# A nanobody interface with competence protein ComFB

The target is competence protein ComFB from Desulfovibrionaceae, possibly a single domain of it: MSDKQHRYRIGTADFSAIRNRNETRVLRMMEKVMSEPPGYQPDELSLHDIYALALNALPPRYTQTGTIVLRDPVKDEEILAAVRNAFAVVVQNPKY

The binder is a nanobody (VHH) with this starting sequence: EVQLVESGGGLVQPGGSLRLSCAASGFKFSFYFMSWVRQAPGKGLEWVSYISALGYVTNYADSVKGRFTISRDNSKNTLYLQMNSLRAEDTASYYCARGPPRLLRYSVWGQGTLVTVSS

Modelled complex:
Amino acid sequence: MSDKQHRYRIGTADFSAIRNRNETRVLRMMEKVMSEPPGYQPDELSLHDIYALALNALPPRYTQTGTIVLRDPVKDEEILAAVRNAFAVVVQNPKY
Amino acid sequence: EVQLVESGGGLVQPGGSLRLSCAASGFKFSFYFMSWVRQAPGKGLEWVSYISALGYVTNYADSVKGRFTISRDNSKNTLYLQMNSLRAEDTASYYCARGPPRLLRYSVWGQGTLVTVSS
Repeated sequence: MSDKQHRYRIGTADFSAIRNRNETRVLRMMEKVMSEPPGYQPDELSLHDIYALALNALPPRYTQTGTIVLRDPVKDEEILAAVRNAFAVVVQNPKY
Repeated sequence: EVQLVESGGGLVQPGGSLRLSCAASGFKFSFYFMSWVRQAPGKGLEWVSYISALGYVTNYADSVKGRFTISRDNSKNTLYLQMNSLRAEDTASYYCARGPPRLLRYSVWGQGTLVTVSS
């Protein structure tokens, strides 16, 4: 068992599969925003910042395949708004 | 150094299929939108298709919709173009390009691979 696997386990219980359901939705929406004219291409640090800011602005939806869904999914409009705001914030406050 | 190397071109009959590949090196492939662009003999550049960094967004020129499929394998740093139902007007040199989905913004290009569609 690798050292990295140890960080996400209690005995045989492995938590690495528990994901915030919004993660792929944010990524998908980021790519849609990037594809809009004029075509913004952030650098790696900016992409990480945009992703984290957008996720932190949304109510979380942690789940695992086959587990109970405790709350309704966040609406696409809310995902888009969080992503657009994260882009605006990162562009206005470049770290370089 | 940044490199894009296309392959898979050749001679094919109308109605046939080809799969083009583009091997990328020297940059973090998974961070970039990628595009296919073609140039028919004696003609200008025509955008064919693009795919977003993670593949969630794809788009195609009307002339190839339904016949061509763009894809990528970020674990292999490789871009693909599956071309089906090929027509004579698809004859061109095909280039992969790194960059955003808009034409005229591509700063990195491959050398091209020639596709000839004829009887």

The site spans a target helix carrying Leu27, Arg28, Glu31, Met34 and Ser35, a loop that includes Pro37 through Gln41, and a second helix carrying Glu44. Initially, the binder's CDR2 loop gathers around Glu31, CDR1 reaches from Met34 to Glu44, and CDR3 touches Pro37. Numbering is sequential along each chain and follows no antibody scheme.

All structures and effects on binding described here come from computation rather than experiment. Each mutant is built from and compared with the best design so far, called the reference. Mutations are always in the binder.

## CDR1 and CDR2 against the helices

The first mutant carries F31I in CDR1, where Phe31 rests against target Glu44 and makes a backbone hydrogen bond to Gln41. The mutation is expected to enhance affinity, and this mutant becomes the reference. Ile31 keeps both contacts and reaches target Leu47, while binder Phe33 gains a backbone hydrogen bond to Gln41. A smaller aliphatic side chain may let CDR1 settle more closely.

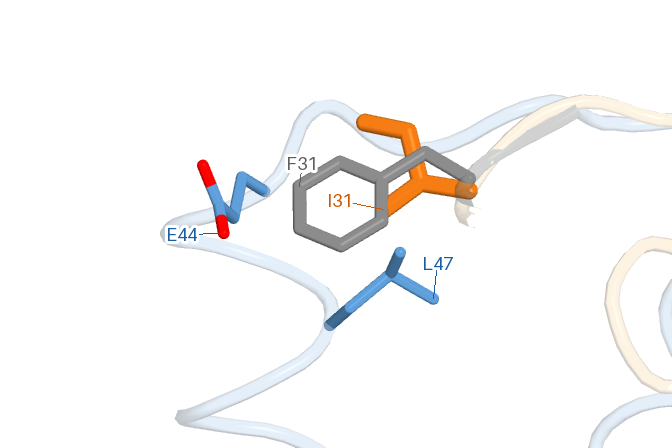
F31I beside target Glu44 and Leu47, with the old side chain gray, the new one orange and target residues blue. These views use one predicted model apiece and draw its polar contacts as dashes; some don't hold up in repeat predictions, and the text doesn't count them.

K28H+S52K+L54F+Y56I alters Lys28, which forms a salt bridge with target Glu44, and three CDR2 residues that hydrogen-bond to target Glu31. Predicted binding is greatly reduced, and the mutant cannot be placed reliably on the target. A lost charge pair or crowding near Glu31 could be responsible.

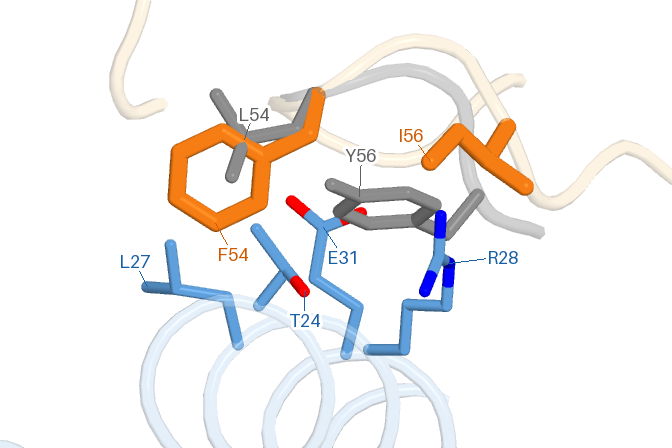
L54F and Y56I, overlaid on the reference, with target Thr24, Leu27, Arg28 and Glu31.

In S52G+G55S+L103S+S107D, only Ser52 starts with a firm contact, lying against target Glu31 and hydrogen-bonding to it. Gly55 grazes that glutamate, and Leu103 and Ser107 have no stable partner. The combination is predicted to be beneficial, and all four mutations are carried forward.

Gly52 hardly meets Glu31, and binder Leu54 stops packing against it. In exchange, binder Val57 gains a backbone hydrogen bond to Glu31, Phe33 now touches it, and binder Pro100 meets target Tyr40. Removing the serine side chain may give the carboxylate better access to the CDR2 backbone, although this mutant cannot apportion the credit.

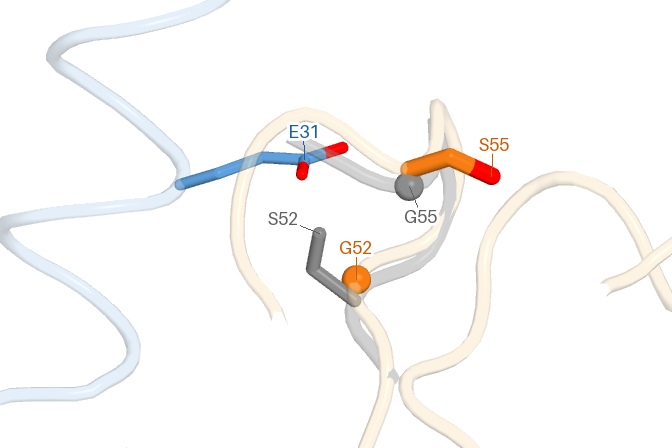
S52G and G55S around target Glu31.

K28W+Y50F+A53S+Y56N touches both helices. Lys28 pairs with target Glu44, Tyr50 contacts Ser35, Ala53 bonds to Glu31 through its backbone, and Tyr56 covers Leu27, Arg28 and Glu31. This mutant is predicted to bind far more weakly. Its orientation is uncertain, but losing both a salt bridge and a broad aromatic contact is a plausible cause.

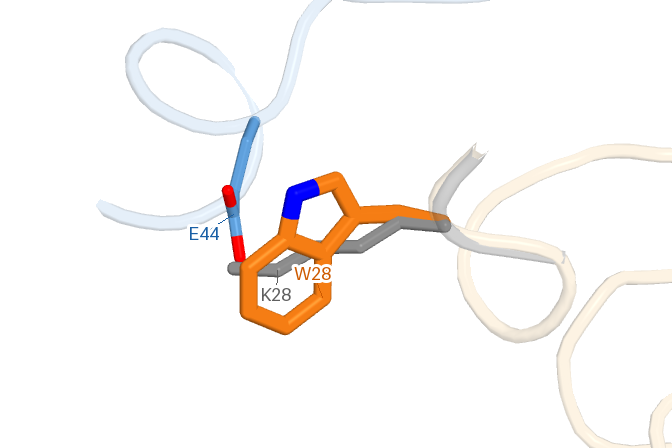
K28W, overlaid on the reference, beside target Glu44.

## The target loop and the adjoining helix

P100D replaces a CDR3 proline that lies against target Tyr40 and Gln41. This single mutation is expected to hurt badly, and no dependable binding mode emerges. Proline offers a nonpolar ring and restrains the backbone. Aspartate probably sacrifices both properties while bringing a charge that is costly to bury.

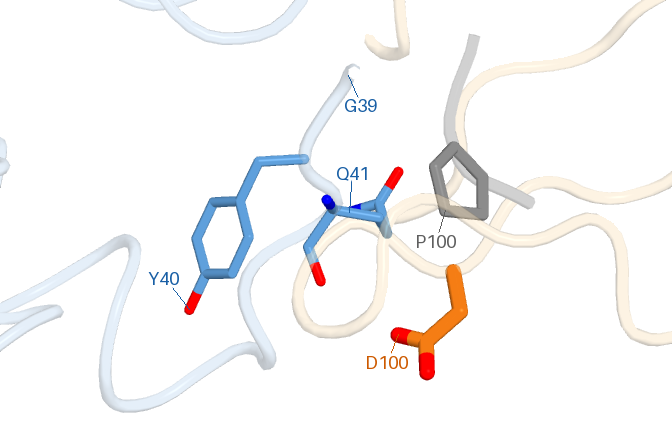
P100D, overlaid on the reference, near target Gly39, Tyr40 and Gln41.

F33N removes a CDR1 ring that spans target Glu31, Met34 and Ser35, at a position whose backbone bonds to Gln41. It is predicted to be strongly deleterious. Asn33 keeps the backbone bond and adds hydrogen bonds to Gln41 and the backbone of target Tyr40. However, the helix packing disappears, and binder Pro100 and Pro101 lose contacts with the target loop. New polar bonds apparently cannot replace the surface buried by the ring.

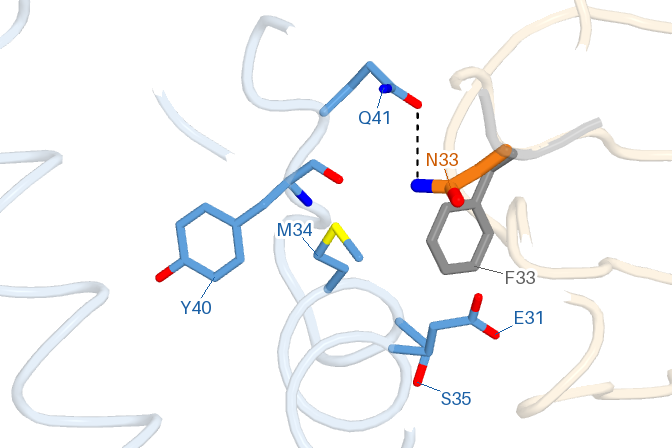
F33N among target Glu31, Met34, Ser35, Tyr40 and Gln41.

Y32S+F33D+P100L+R102M changes Phe33 and Pro100 together with Tyr32, which touches target Gln41, and Arg102, which lies along target Glu36 and Pro37. The set is expected to reduce affinity sharply. The complex is too uncertain to interpret, though the result agrees with the single mutations at positions 33 and 100.

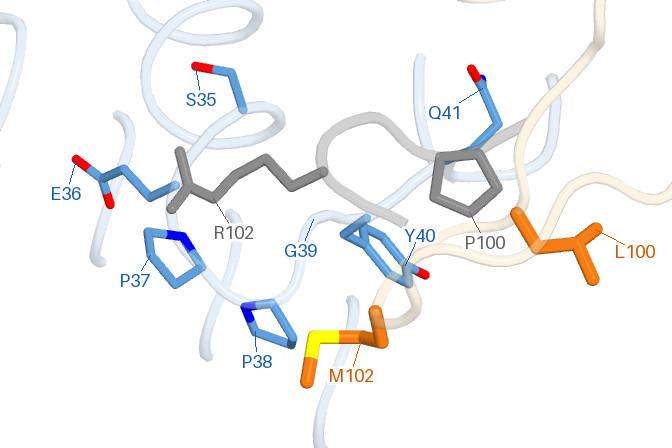
R102M and P100L, overlaid on the reference, along target Ser35 through Gln41.

Y32F+S55N+Y56Q+R102Y again changes the binder's partners for target Gln41, Glu36 and Pro37, along with Tyr56 on the helix and Ser55 at the fringe of target Glu31. Predicted binding is much reduced, with no well-defined placement. Loss of the Tyr56 ring or the Arg102 charge may contribute.

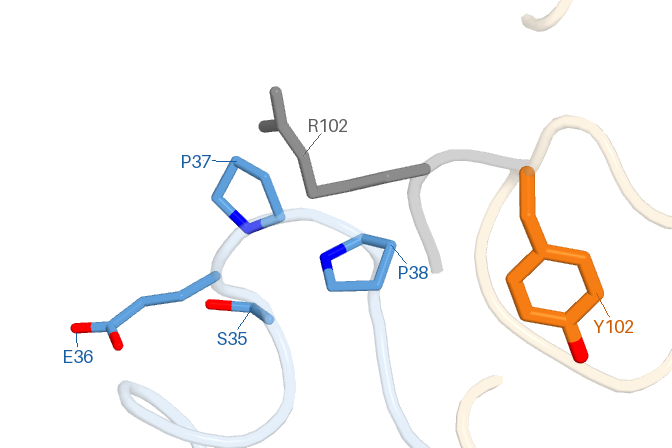
R102Y, overlaid on the reference, beside target Ser35 through Pro38.

R102K keeps a positive charge at the position that contacts target Glu36 and Pro37. The mutant is predicted to bind more weakly. Lys102 finds no lasting contact, and binder Pro101 loses its packing with target Gly39. Charge alone thus seems insufficient, and the longer reach and flat guanidinium group of arginine may matter here.

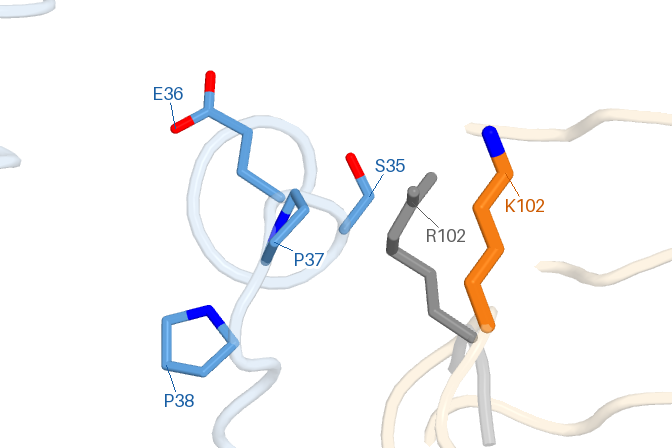
R102K beside target Ser35 through Pro38.

V57N+R102L puts a hydrophobic residue at that same position and replaces Val57, which touches target Glu31 and bonds to it through the backbone. The pair is expected to hurt considerably. Asn57 adds hydrogen bonds to target Ser35 and the Glu31 backbone. Leu102 retains target Pro37 but loses Glu36, and binder Pro101 again parts from Gly39. The added bonds may not repay the cost of desolvating an amide and losing the arginine, but neither mutation is isolated.

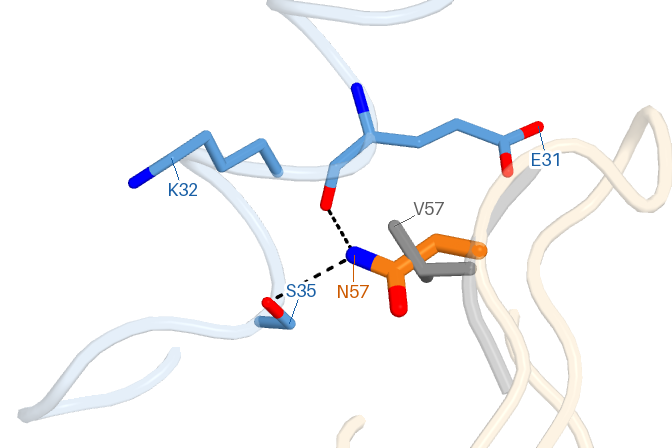
V57N with target Glu31, Lys32 and Ser35.

K28H+S55K+Y56E+R102W redistributes charge. Lys28 and Arg102 contact target Glu44 and Glu36, respectively, while Ser55 and Tyr56 border Glu31. The combination is predicted to be highly deleterious and yields no trustworthy complex. Removing two basic contacts and placing a carboxylate near Glu31 probably suits this acidic surface poorly.

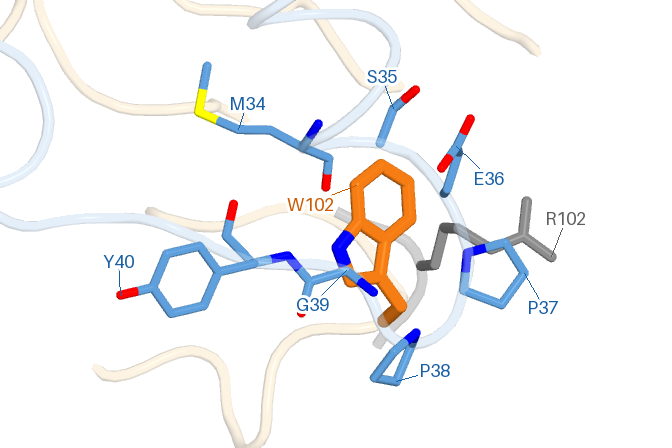
R102W, overlaid on the reference, along target Met34 through Tyr40.

I31V+P101G trims two side chains. Ile31 touches target Glu44 and makes a backbone bond to Gln41, while Pro101 rests on target Ser35 and Gly39. Predicted binding is improved, and the double mutant becomes the reference. Val31 preserves both contacts. Gly101 only brushes the target, but binder Ser103 gains a hydrogen bond to the backbone of target Pro38. A more flexible CDR3 may permit that bond, although either mutation could supply the benefit.

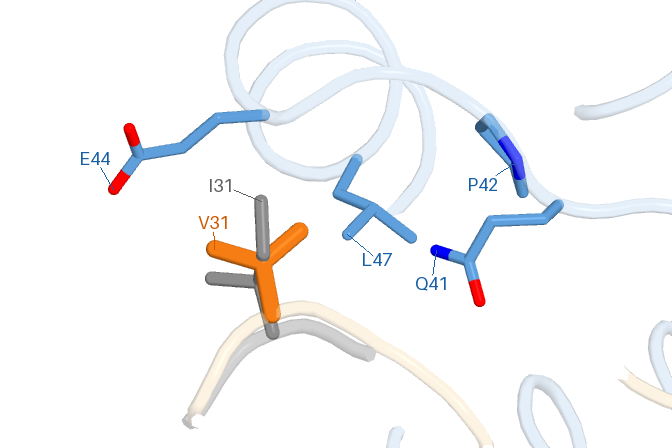
I31V with target Gln41, Pro42, Glu44 and Leu47.

## Target Glu31 and the surrounding contacts

Y32R+F33Y+Y56S+S103G changes Tyr32 beside target Gln41, the two rings that contact target Glu31, and the serine bonded to target Pro38. A large reduction in affinity is expected. The binding geometry is unresolved, so the loss cannot be traced to a particular contact.

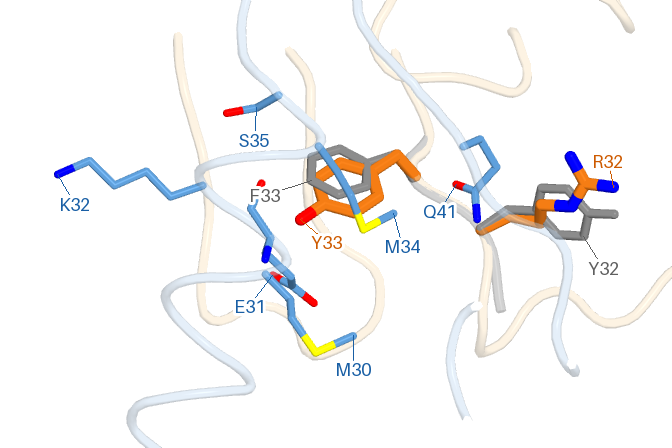
F33Y and Y32R, overlaid on the reference, near target Glu31, Met34, Ser35 and Gln41.

F33Y+G52V+L54Y+S103P enlarges three residues around target Glu31, including Leu54, which also touches target Leu27. It removes the Ser103 hydroxyl as well. This mutant is predicted to bind much more weakly and adopts no convincing orientation. Crowding against the helix is one possible explanation, and a stiffened CDR3 is another.

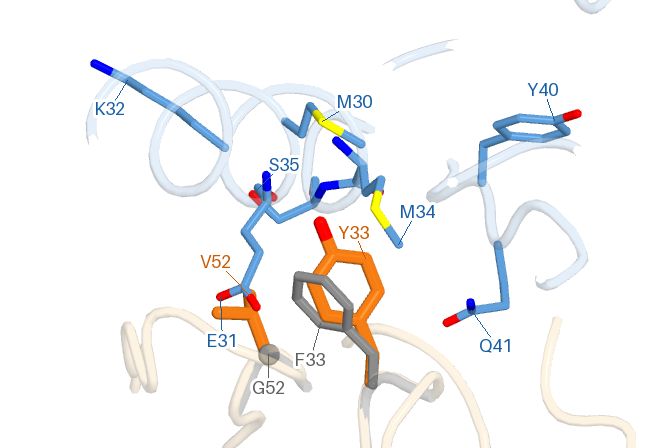
F33Y and G52V, overlaid on the reference, near target Glu31, Met34, Ser35 and Gln41.

V31F+G52S+S103L+D107S restores four starting residues. In the reference, Val31 contacts target Gln41 and Glu44, Gly52 skims Glu31, Ser103 bonds to Pro38, and Asp107 has no persistent partner. The reversion is predicted to be strongly deleterious. Phe31 adds contacts with target Asp43 and Leu47, and Ser52 bonds to Glu31 again. Yet the binder loses the backbone bonds from Phe33 and Val57, the bond to Pro38, and the contact of Pro100 with target Tyr40. Local gains seem to come at the expense of the overall fit.

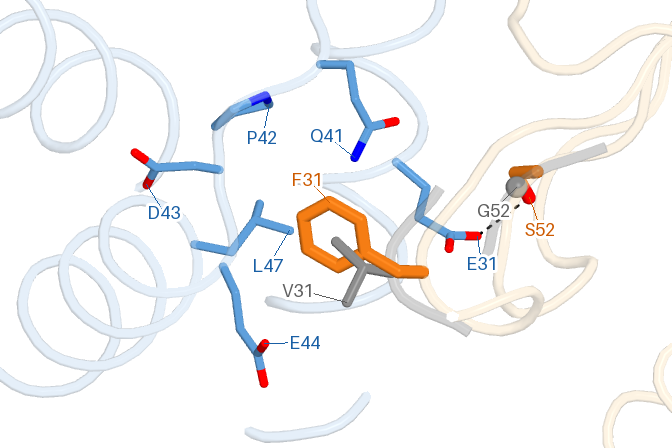
V31F and G52S with target Glu31, Gln41, Asp43, Glu44 and Leu47.

G52Q+S55D+P100Q+R105K replaces Pro100, which now lies along target Gly39, Tyr40 and Gln41. The other contacts are glancing: Gly52 and Ser55 with target Glu31, and Arg105 with target Pro38. Predicted binding is greatly reduced, and the binder's position is uncertain. Losing the proline may again be costly, as may added bulk and negative charge near Glu31.

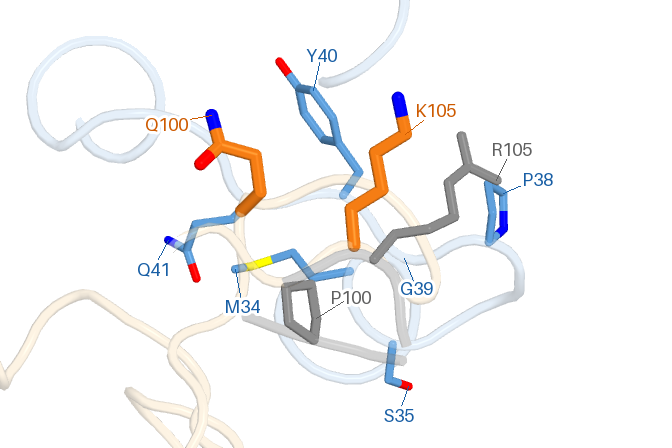
P100Q and R105K, overlaid on the reference, near target Pro38 through Gln41.

Y32V+F33G+G52W+S55P strips CDR1 of the rings that meet target Gln41 and the first helix, and puts tryptophan and proline where small residues skirt target Glu31. These mutations are expected to hurt severely. No reliable structure results, but a cavity at position 33 and crowding at position 52 are reasonable inferences.

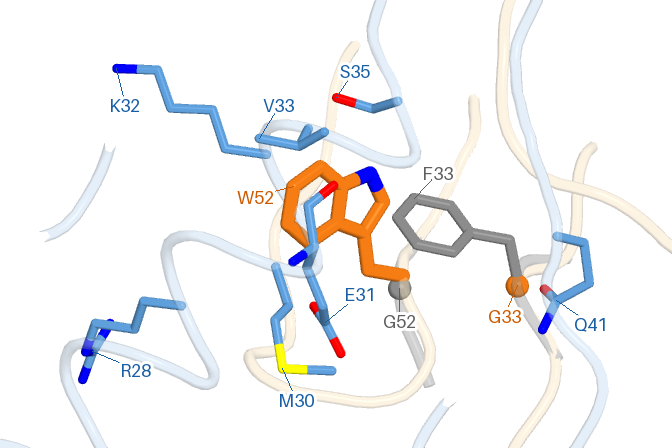
F33G and G52W, overlaid on the reference, near target Arg28, Glu31, Ser35 and Gln41.

G52S alone restores serine where glycine makes only slight contact with target Glu31. It is expected to reduce affinity, so Gly52 stays. Ser52 hydrogen-bonds to Glu31, and binder Leu54 regains its packing there, but the bonds from binder Val57 to Glu31 and from Ser103 to target Pro38 vanish. This comparison isolates position 52 and suggests that the room left by glycine is worth more than the serine's own hydrogen bond.

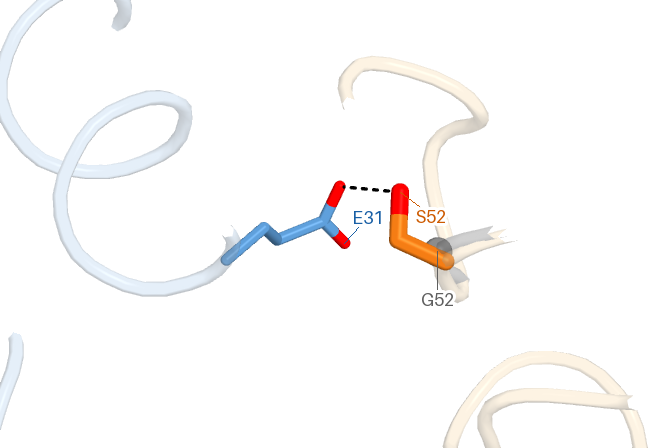
G52S beside target Glu31.

## The whole interface

The best design is the reference established by I31V+P101G. It differs from the start by F31V+S52G+G55S+P101G+L103S+S107D and is predicted to bind far more tightly, although its modelled interface is only moderately certain.

Its sequence is: EVQLVESGGGLVQPGGSLRLSCAASGFKFSVYFMSWVRQAPGKGLEWVSYIGALSYVTNYADSVKGRFTISRDNSKNTLYLQMNSLRAEDTASYYCARGPGRSLRYDVWGQGTLVTVSS

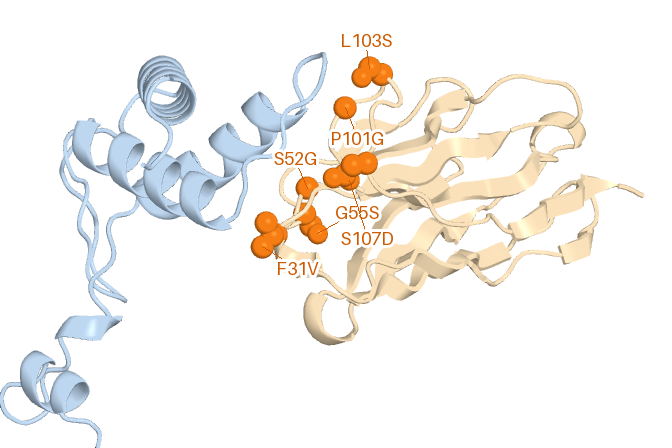
The final complex, with the target pale blue, the binder pale orange and side chains that differ from the start as orange spheres.

The predictions favor a binder that surrounds target Glu31 with backbone hydrogen bonds from Ala53, Leu54, Tyr56 and Val57, with glycine leaving space at position 52. They also favor phenylalanine at 33 against target Met34 and Ser35, proline at 100 against Tyr40 and Gln41, and a compact aliphatic residue at 31. Arginine is preferred to lysine at 102, though it is not among the final model's steady contacts.

Other preferences rest on combined mutations and are less secure: a lysine at 28 to pair with target Glu44, an aromatic ring at 56 over Leu27 and Arg28, and Gly101 with Ser103 to reach the backbone of target Pro38.

The predictions argue against adding a side chain at 52, putting polar residues in place of Phe33 or Pro100, and gaining a side-chain hydrogen bond at the cost of packing or backbone bonds elsewhere.